Side-chain swaps in a minibinder against a DUF4440 protein

The target was a DUF4440 domain-containing protein from unclassified Halobacteriales.

Target sequence: MLTPAACEREIRSLHQFFQAWYHGELPRDRFDRFADALAPSFSRITPEGTVQTRGTVLAGVREEYDRQATKITVQAVQMIDHSNQRALVRYEEQQTPGTDRLSTVLFGPRPDHGESENKGKSERPQPEEPSHKKTEKTTPPPKQERPVWLYLQETSL

Starting minibinder: NKKEKLIKKIEQQEEKMIEYFKYLDESSSDSDSDDDDDDYGNKVTLEDLIKMNKLLLKELKKSQ

Predicted complex (target, then binder):
Amino acid sequence: MLTPAACEREIRSLHQFFQAWYHGELPRDRFDRFADALAPSFSRITPEGTVQTRGTVLAGVREEYDRQATKITVQAVQMIDHSNQRALVRYEEQQTPGTDRLSTVLFGPRPDHGESENKGKSERPQPEEPSHKKTEKTTPPPKQERPVWLYLQETSL
Amino acid sequence: NKKEKLIKKIEQQEEKMIEYFKYLDESSSDSDSDDDDDDYGNKVTLEDLIKMNKLLLKELKKSQ
């Protein structure tokens, strides 16, 4: 649940989402991937010292769709502390063009409810498009292994 | 020296967050929706924040 591997996967996956989102390479309805990652009480402090609530963060990212050509690189992911209720992880984020930052995140467990619903329904949408696809079989989605972002602190490097 | 600068920035951020959490406490008594829809255990407290920054700073100082 809050394992080092699960936390690192979430960090890298979300930053891949950010890069593709900023490049305009995702359908707009994929924004829910980001929104679903954040706890209702999520807050963030920026390198400039501004404190932002979940709503402010979501609005800011939504407005940046297809607005940046930055490349985002995540490195030096390190779990500092871990329990069943919290994981404290730090990592470095480089943006090119842009600035580099030390990011420190507090993760919590994902609630059990409200998952798995559509999972067994749309496993293999058929008919498959006849366009040449390497339709990769979707392995069953992992069960609720995505930790929830509770707090993010970004410190300029 | 750049580690020292980083530590100072983190300490400044912590100061701002402590002030923010205190402001929330004073202006809302944690609002009458303090347990409304938050998953229990998924709400960061001031104590969480202080502990988190202590551990972060300890780790940064130790990685000399």

All structures and binding effects described here were predicted by computer, and none was measured at the bench.

With p.Gln13Glu and p.Leu56His in the binder, the modelled complex seemed far more loosely bound than the starting one. Gln13, on helix 1, had hydrogen-bonded to the target's Thr155 and to the backbone of Thr46 and Glu154, while Leu56, on helix 2, lay against target Arg90 and Thr104. The variant could not be placed reliably. Glutamate lacks the amide that lets glutamine donate hydrogen bonds, which may have mattered, though the polar histidine could also have been responsible.

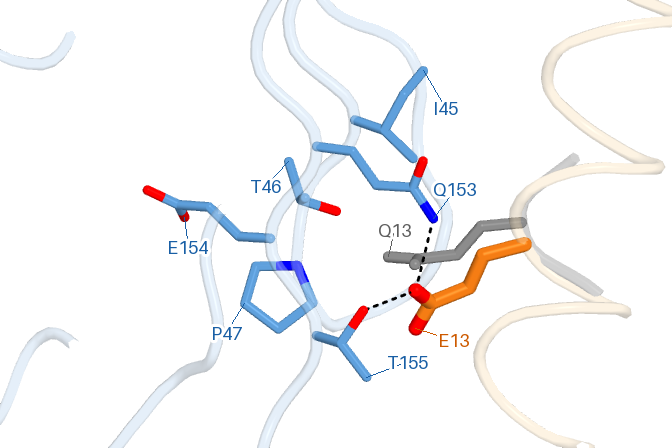
The binder's p.Gln13Glu swap near target Thr46, Glu154 and Thr155, with the old side chain gray, the new one orange and target residues blue. Throughout, dashed lines are the polar contacts of just the one model drawn; the text counts only contacts that most of the models share.

Due to p.Gln13Glu and p.Met52Ile, again made on the starting design, the predicted interaction was badly undermined. No dependable binding mode emerged. Met52, on the binder's helix 2, had rested on target Leu88 and Tyr151, and a shorter, branched isoleucine might not span that surface, but its effect could not be separated from the loss of the glutamine amide.

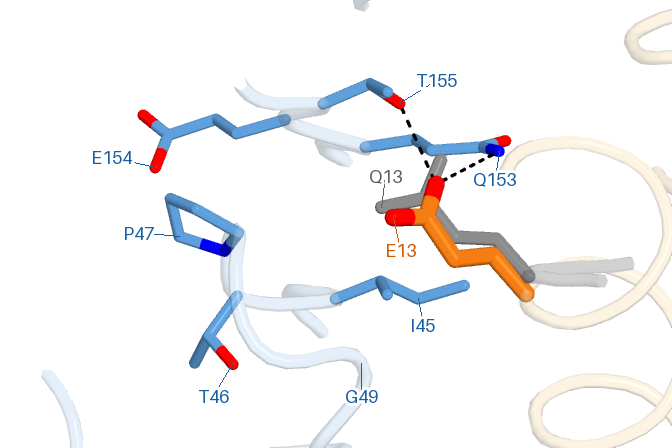
The p.Gln13Glu swap among target Ile45, Thr46, Gln153 and Thr155.

Our model suggested that p.Lys9Tyr with p.Gln13Trp severely hindered recognition of the target. The binder's Lys9 had touched target Thr155 and hydrogen-bonded to Ser156, next to the bonds made by its own Gln13. Bulky aromatics plausibly suited this polar stretch of strand poorly, although the new arrangement was too uncertain to inspect. The starting design remained the running best.

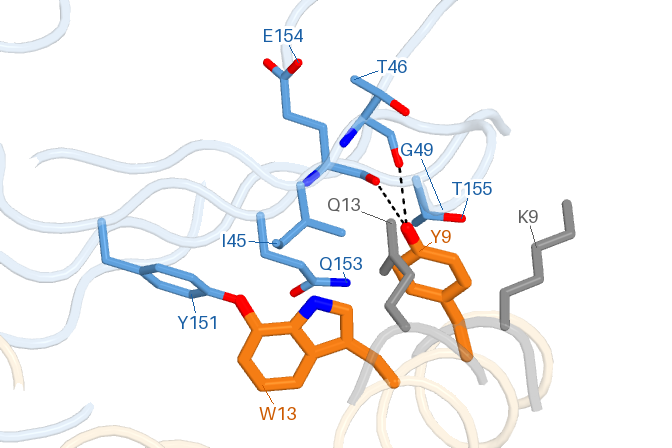
The p.Gln13Trp and p.Lys9Tyr swaps with target Ile45, Tyr151, Gln153 and Thr155.

With p.Asp48Glu and p.Leu55Ile, both on helix 2, the computed complex seemed more tightly bound. Glu48 kept the aspartate's salt bridge to target Arg86, though it no longer lay against that side chain. Ile55 retained target Asp81 and Leu88 and added Ile80, which the binder's Leu56 now reached too. Fuller coverage of this hydrophobic patch was a reasonable explanation, but the longer acid may also have helped. Both swaps were carried forward into the running best.

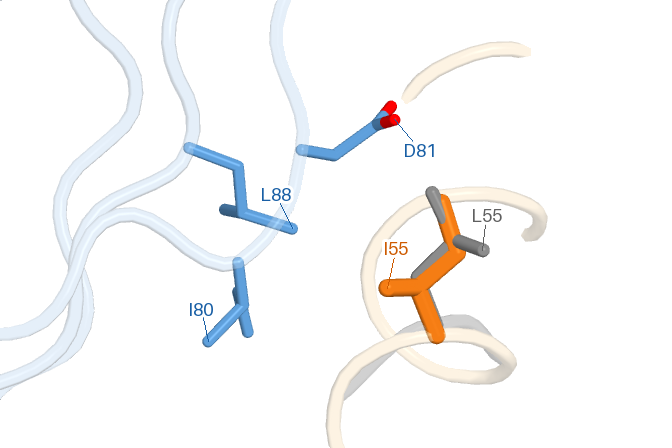
The p.Leu55Ile swap beside target Ile80, Asp81 and Leu88.

Due to p.Ile10Val and p.Leu49Ile, the modelled interaction was greatly weakened. Val10 on helix 1 still met target Thr155, and Ile49 on helix 2 still met target Tyr151. The losses lay elsewhere: the binder's Asn53 gave up its hydrogen bond to target Gln153, and its Leu56 left target Ile80. Small changes of shape may have altered how the helices sat, though this step did not distinguish between the swaps.

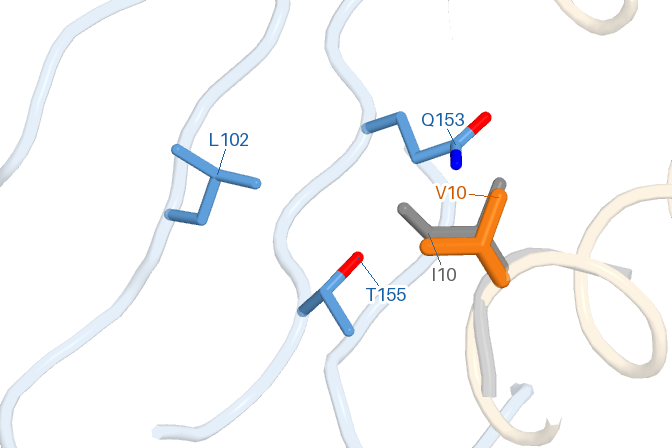
The p.Ile10Val swap with target Leu102, Gln153 and Thr155.

Our model suggested that p.Asp39Glu with p.Glu48Arg strongly hindered recognition. Arg48 touched target Leu106 but put a positive charge beside target Arg86, where the salt bridge had been. In the binder's loop, Glu39 formed a bridge to that arginine which Asp39 had not, while Gly41 lost its backbone hydrogen bond to it. Binder Lys9 also lost contacts with target Thr155 and Ser156. Charge repulsion probably contributed, and the new bridge evidently did not make up the deficit.

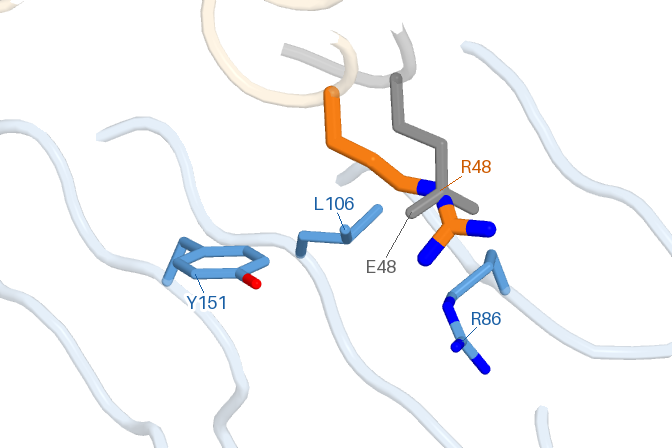
The p.Glu48Arg swap near target Arg86, Leu106 and Tyr151.

With p.Asp39Tyr and p.Glu48Lys, the predicted complex seemed much more loosely bound. There was no trustworthy structure to read. Lysine would again have replaced the acidic partner of target Arg86 with a like charge, a likelier cause than the change to binder Asp39, which had no lasting contact in the running best.

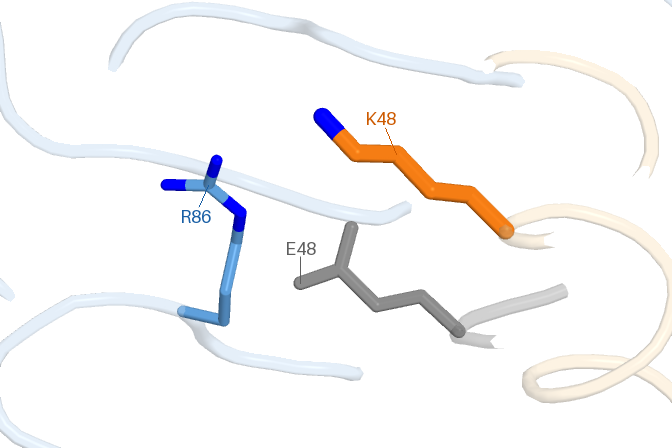
The p.Glu48Lys swap and target Arg86.

Due to p.Asn42Gln and p.Glu48Gly, the computed interaction was sharply undermined. Gly48 offered target Arg86 no salt bridge. In the loop, Gln42 kept the backbone hydrogen bond to target Ser41, but traded the asparagine's bond to the target's Pro109 backbone and its contact with Leu150 for contacts with Ala39 and Pro111. Losing the acid, putting flexible glycine in a helix and rearranging the loop contacts could each have carried a cost.

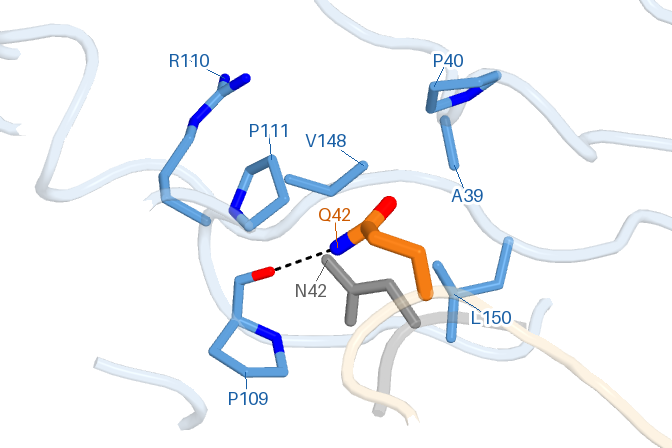
The p.Asn42Gln swap among target Ala39, Pro109, Pro111 and Leu150.

Our model suggested that p.Ile10Glu with p.Lys16Ile greatly impaired recognition. Where Ile10 had simply leaned on target Thr155, Glu10 made a salt bridge to target Arg90 and hydrogen bonds to Gln153 and Thr155. Further along helix 1, Ile16 settled on target Gly49, which the lysine had only grazed. However, binder Leu6 lost target Leu157, and binder Lys9 and Asn53 lost hydrogen bonds to target Ser156 and Gln153, respectively. The new polar bonds may not have repaid those losses and the cost of stripping water from a carboxylate.

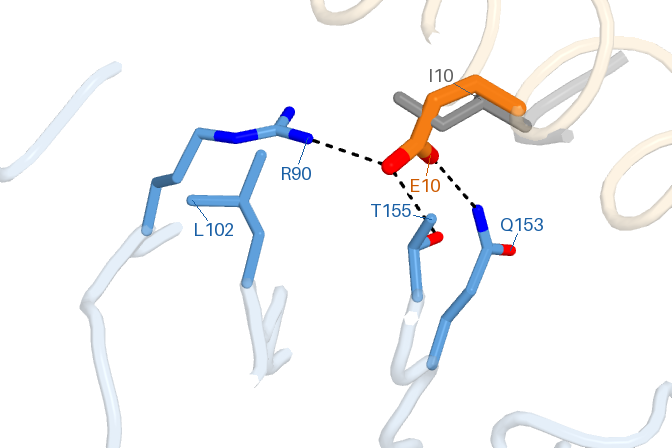
The p.Ile10Glu swap with target Arg90, Leu102, Gln153 and Thr155.

With p.Lys9Arg, p.Ile10Lys and p.Asp37Ser, the modelled complex seemed far looser. The binder sat differently on the target. Lys10 stretched across target Leu102, Ser103 and Thr104 and hydrogen-bonded to Thr155 and the Gln153 backbone, while Arg9 kept none of the lysine's hold on target Thr155 and Ser156. Loop position 37 stayed out of the interface, so the helix 1 swaps were the likelier cause.

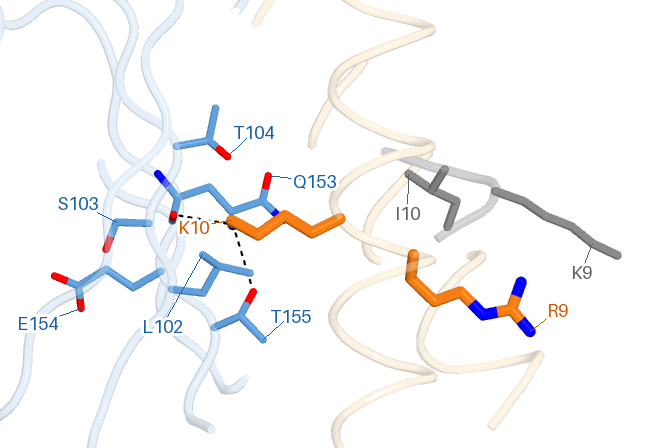
The p.Ile10Lys and p.Lys9Arg swaps near target Leu102, Thr104, Gln153 and Thr155, with the old binder superposed on the new pose.

After p.Lys16Ser and p.Asn42Tyr, the predicted interaction was essentially undisturbed. Ser16 touched target Gly49. Tyr42 preserved the backbone bond to target Ser41 and lay against Ala39, Pro40, Pro111 and Val148, perhaps compensating for the asparagine's lost contacts with target Pro109 and Leu150. Neither original side chain appeared indispensable, but the swaps were not kept.

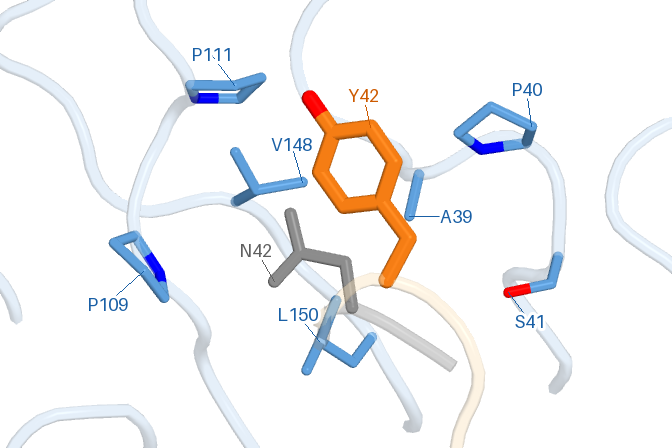
The p.Asn42Tyr swap among target Ala39, Pro40, Ser41, Pro111 and Val148.

Our model suggested that p.Lys9Gln, p.Gln13Lys and p.Leu60Ala together badly hindered recognition. Gln9 and Lys13 still bonded to the target backbone, but the hydrogen bonds to the side chains of target Ser156 and Thr155 were gone. Ala60, on helix 2, no longer reached target Leu102, and the binder's Leu6, Ile10 and Ile55 also lost packing. This looked like a loosening across both helices, which a new bond from binder Lys16 to the backbone of target Gly49 did not offset.

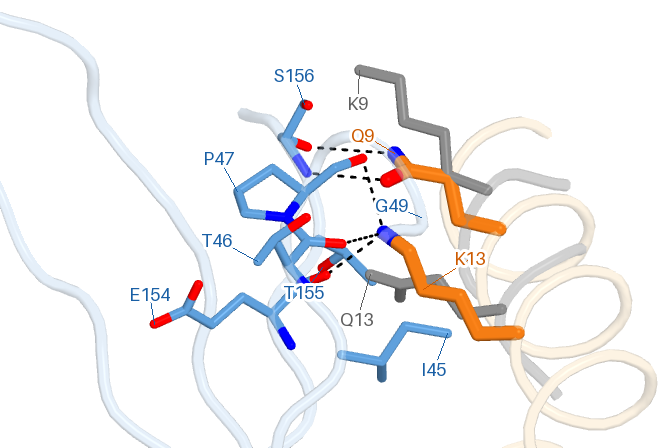
The p.Gln13Lys and p.Lys9Gln swaps with target Thr46, Pro47, Glu154, Thr155 and Ser156.

With p.Met17Ala and p.Leu60Ile, the computed complex seemed about as tightly bound as the running best. Met17, on helix 1, had covered target Ile45, Val51 and Tyr151, whereas alanine reached only Ile45. Ile60 just brushed target Arg90 and Leu102, the latter having been the leucine's partner. The contacts did not explain why less packing cost so little, and neither swap was retained.

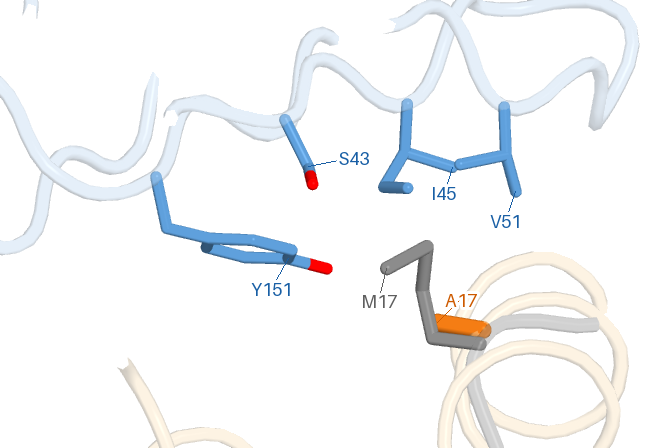
The p.Met17Ala swap near target Ser43, Ile45, Val51 and Tyr151.

Due to p.Gly41Gln, p.Leu49Ile and p.Ser63Glu, the modelled interaction was reinforced. Near the binder's C terminus, Glu63 formed a salt bridge to target Arg90, where serine had found no regular partner. Gln41 kept the loop's backbone bond to target Arg86, Ile49 stayed on target Tyr151, and binder Met52 spread onto target Thr104 and Gln153. The added charge pair and broader packing were plausible sources of the gain, although no swap was tested alone. All three entered the running best, showing that Ile49, earlier part of a losing pair, was acceptable in this setting.

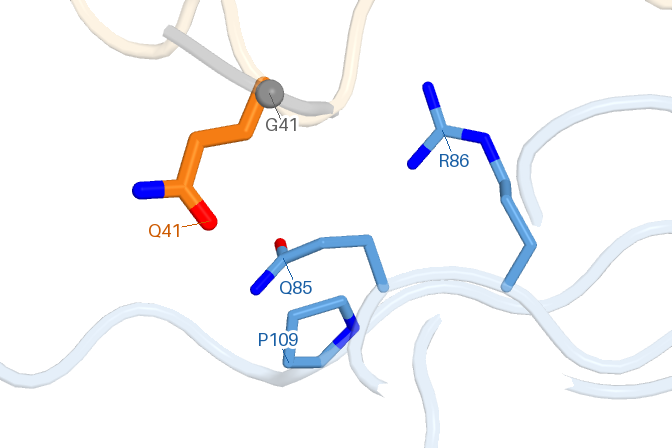
The p.Gly41Gln swap beside target Gln85, Arg86 and Pro109.

Our model suggested that p.Lys2Arg, p.Ile10Val and p.Thr45Ser hindered recognition. Binder positions 2, on helix 1, and 45, in the loop, made no persistent contact before or after. Val10 still touched target Thr155, but binder Met52 withdrew from target Thr104 and Gln153. Valine had now twice accompanied losses on the other helix, hinting that isoleucine's extra carbon helped seat the helical pair.

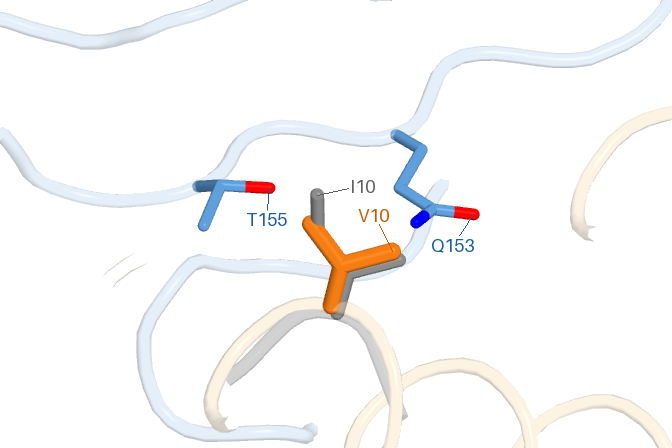
The p.Ile10Val swap next to target Gln153 and Thr155.

With p.Ile10Tyr and p.Tyr20Leu, both on helix 1, the predicted complex seemed much more loosely bound. The positions kept their respective target partners, Thr155 and Val51. Binder Gln13, however, lost its bond to the target's Thr46 backbone and its packing against Thr155, while gaining a bond to Gln153, and binder Lys9 lost a bond to target Ser156. A large ring at position 10 could have displaced these neighbours, though a cost from Leu20 could not be excluded.

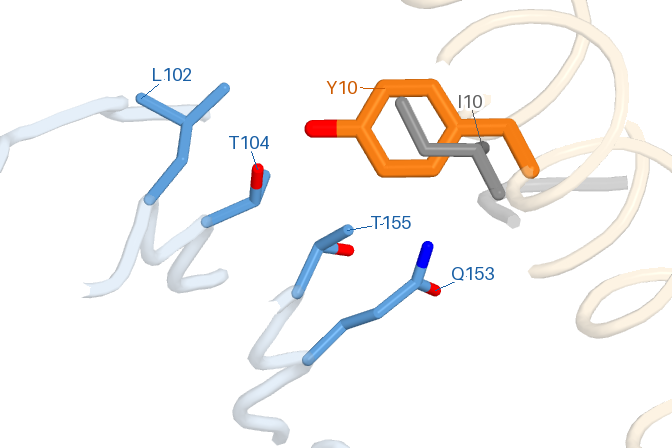
The p.Ile10Tyr swap among target Leu102, Thr104, Gln153 and Thr155.

Following p.Lys3Leu, p.Thr45Ser and p.Glu59Ser, the computed interaction was largely undisturbed. Binder positions 3 and 45 remained without settled partners. Ser59, on helix 2, kept the glutamate's contact with target Ile80 and added hydrogen bonds to target Arg90, which binder Leu56 now touched as well. Such bonds may have done little more than replace those made with water. The running best stood.

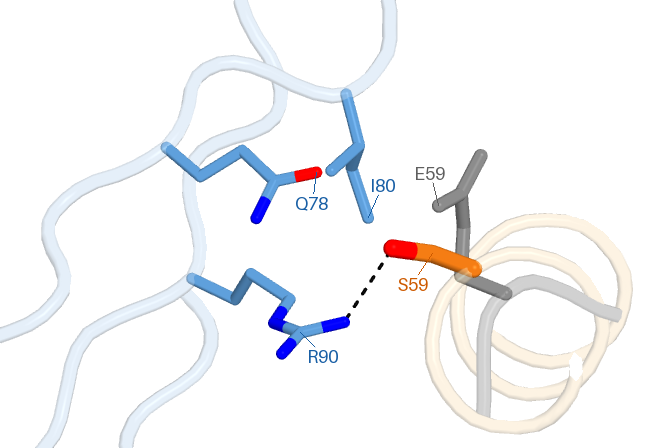
The p.Glu59Ser swap with target Gln78, Ile80 and Arg90.

Our model suggested that p.Leu6Val, p.Ile10Val and p.Asn53Gln impaired recognition. The binder adopted a different placement. On helix 1, Leu6 had spanned target Leu102, Thr155 and Leu157, but Val6 held only Leu157, with Val10 now touching the other two. On helix 2, Gln53 kept the hydrogen bond to target Gln153, added one to Thr155 and touched Ile45. Shortening side chains on one helix while lengthening one on the other may have upset the fit.

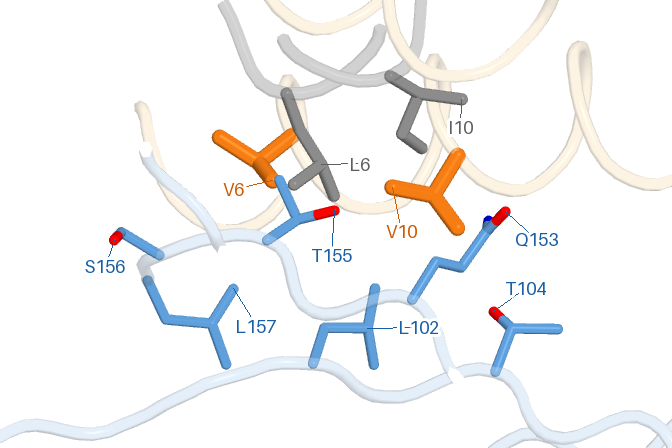
The p.Leu6Val and p.Ile10Val swaps near target Leu102, Thr155 and Leu157.

With p.Lys9Arg, p.Leu60Arg and p.Glu63Asp, the modelled complex seemed far more loosely bound. The binder shifted, and none of the new side chains engaged the target consistently. Gone were the bonds from Lys9 to target Ser156, the light touch of Leu60 on target Arg90 and Leu102, and the bridge from Glu63 to target Arg90. A like charge near that arginine and a shorter acid could both have hurt, as could Arg9, which had also lost its partners in its earlier appearance.

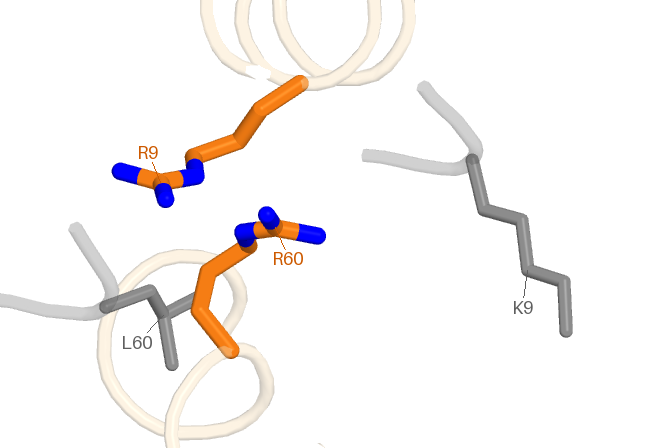
The p.Leu60Arg and p.Lys9Arg swaps, with the old binder superposed on the new pose and no target residue near enough to draw.

The best design overall came from the fourteenth step and carried p.Gly41Gln, p.Asp48Glu, p.Leu49Ile, p.Leu55Ile and p.Ser63Glu. It was predicted to bind far better than the starting design, with a confidently modelled interface.

Final minibinder: NKKEKLIKKIEQQEEKMIEYFKYLDESSSDSDSDDDDDDYQNKVTLEEIIKMNKILLKELKKEQ

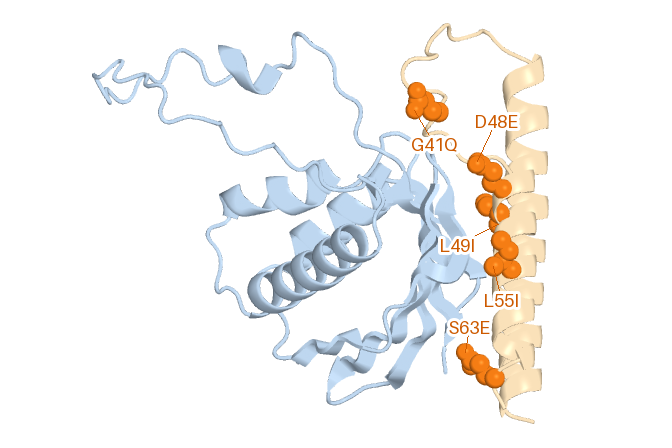
The whole final complex, with the target pale blue, the binder pale orange and side chains that differ from the start as orange spheres.

On the binder's helix 1, the predictions favored Lys9 and Gln13 hydrogen-bonding to the target strands at Thr46 and Glu154 to Ser156, supported by the binder's medium-sized aliphatic Leu6 and Ile10. Every variant that changed one of these four fared worse, though always alongside other swaps. On helix 2, they favored hydrophobic Ile49, Met52, Ile55 and Leu56 over the target surface formed by Ile80, Leu88, Thr104 and Tyr151, with binder Asn53 bonded to target Gln153. They also favored glutamates at binder positions 48 and 63, paired with target Arg86 and Arg90. There was more latitude at binder positions 16, 17, 42, 59 and 60, each of which accepted a substitution in at least one combination.

The changes to avoid, on these predictions, were positive charge facing either target arginine, loss of the acid at binder position 48, and any shrinking, enlarging or charging of binder Ile10. New contacts were generally a poor exchange when they came at the expense of the hydrogen bonds from the binder's Lys9 and Gln13.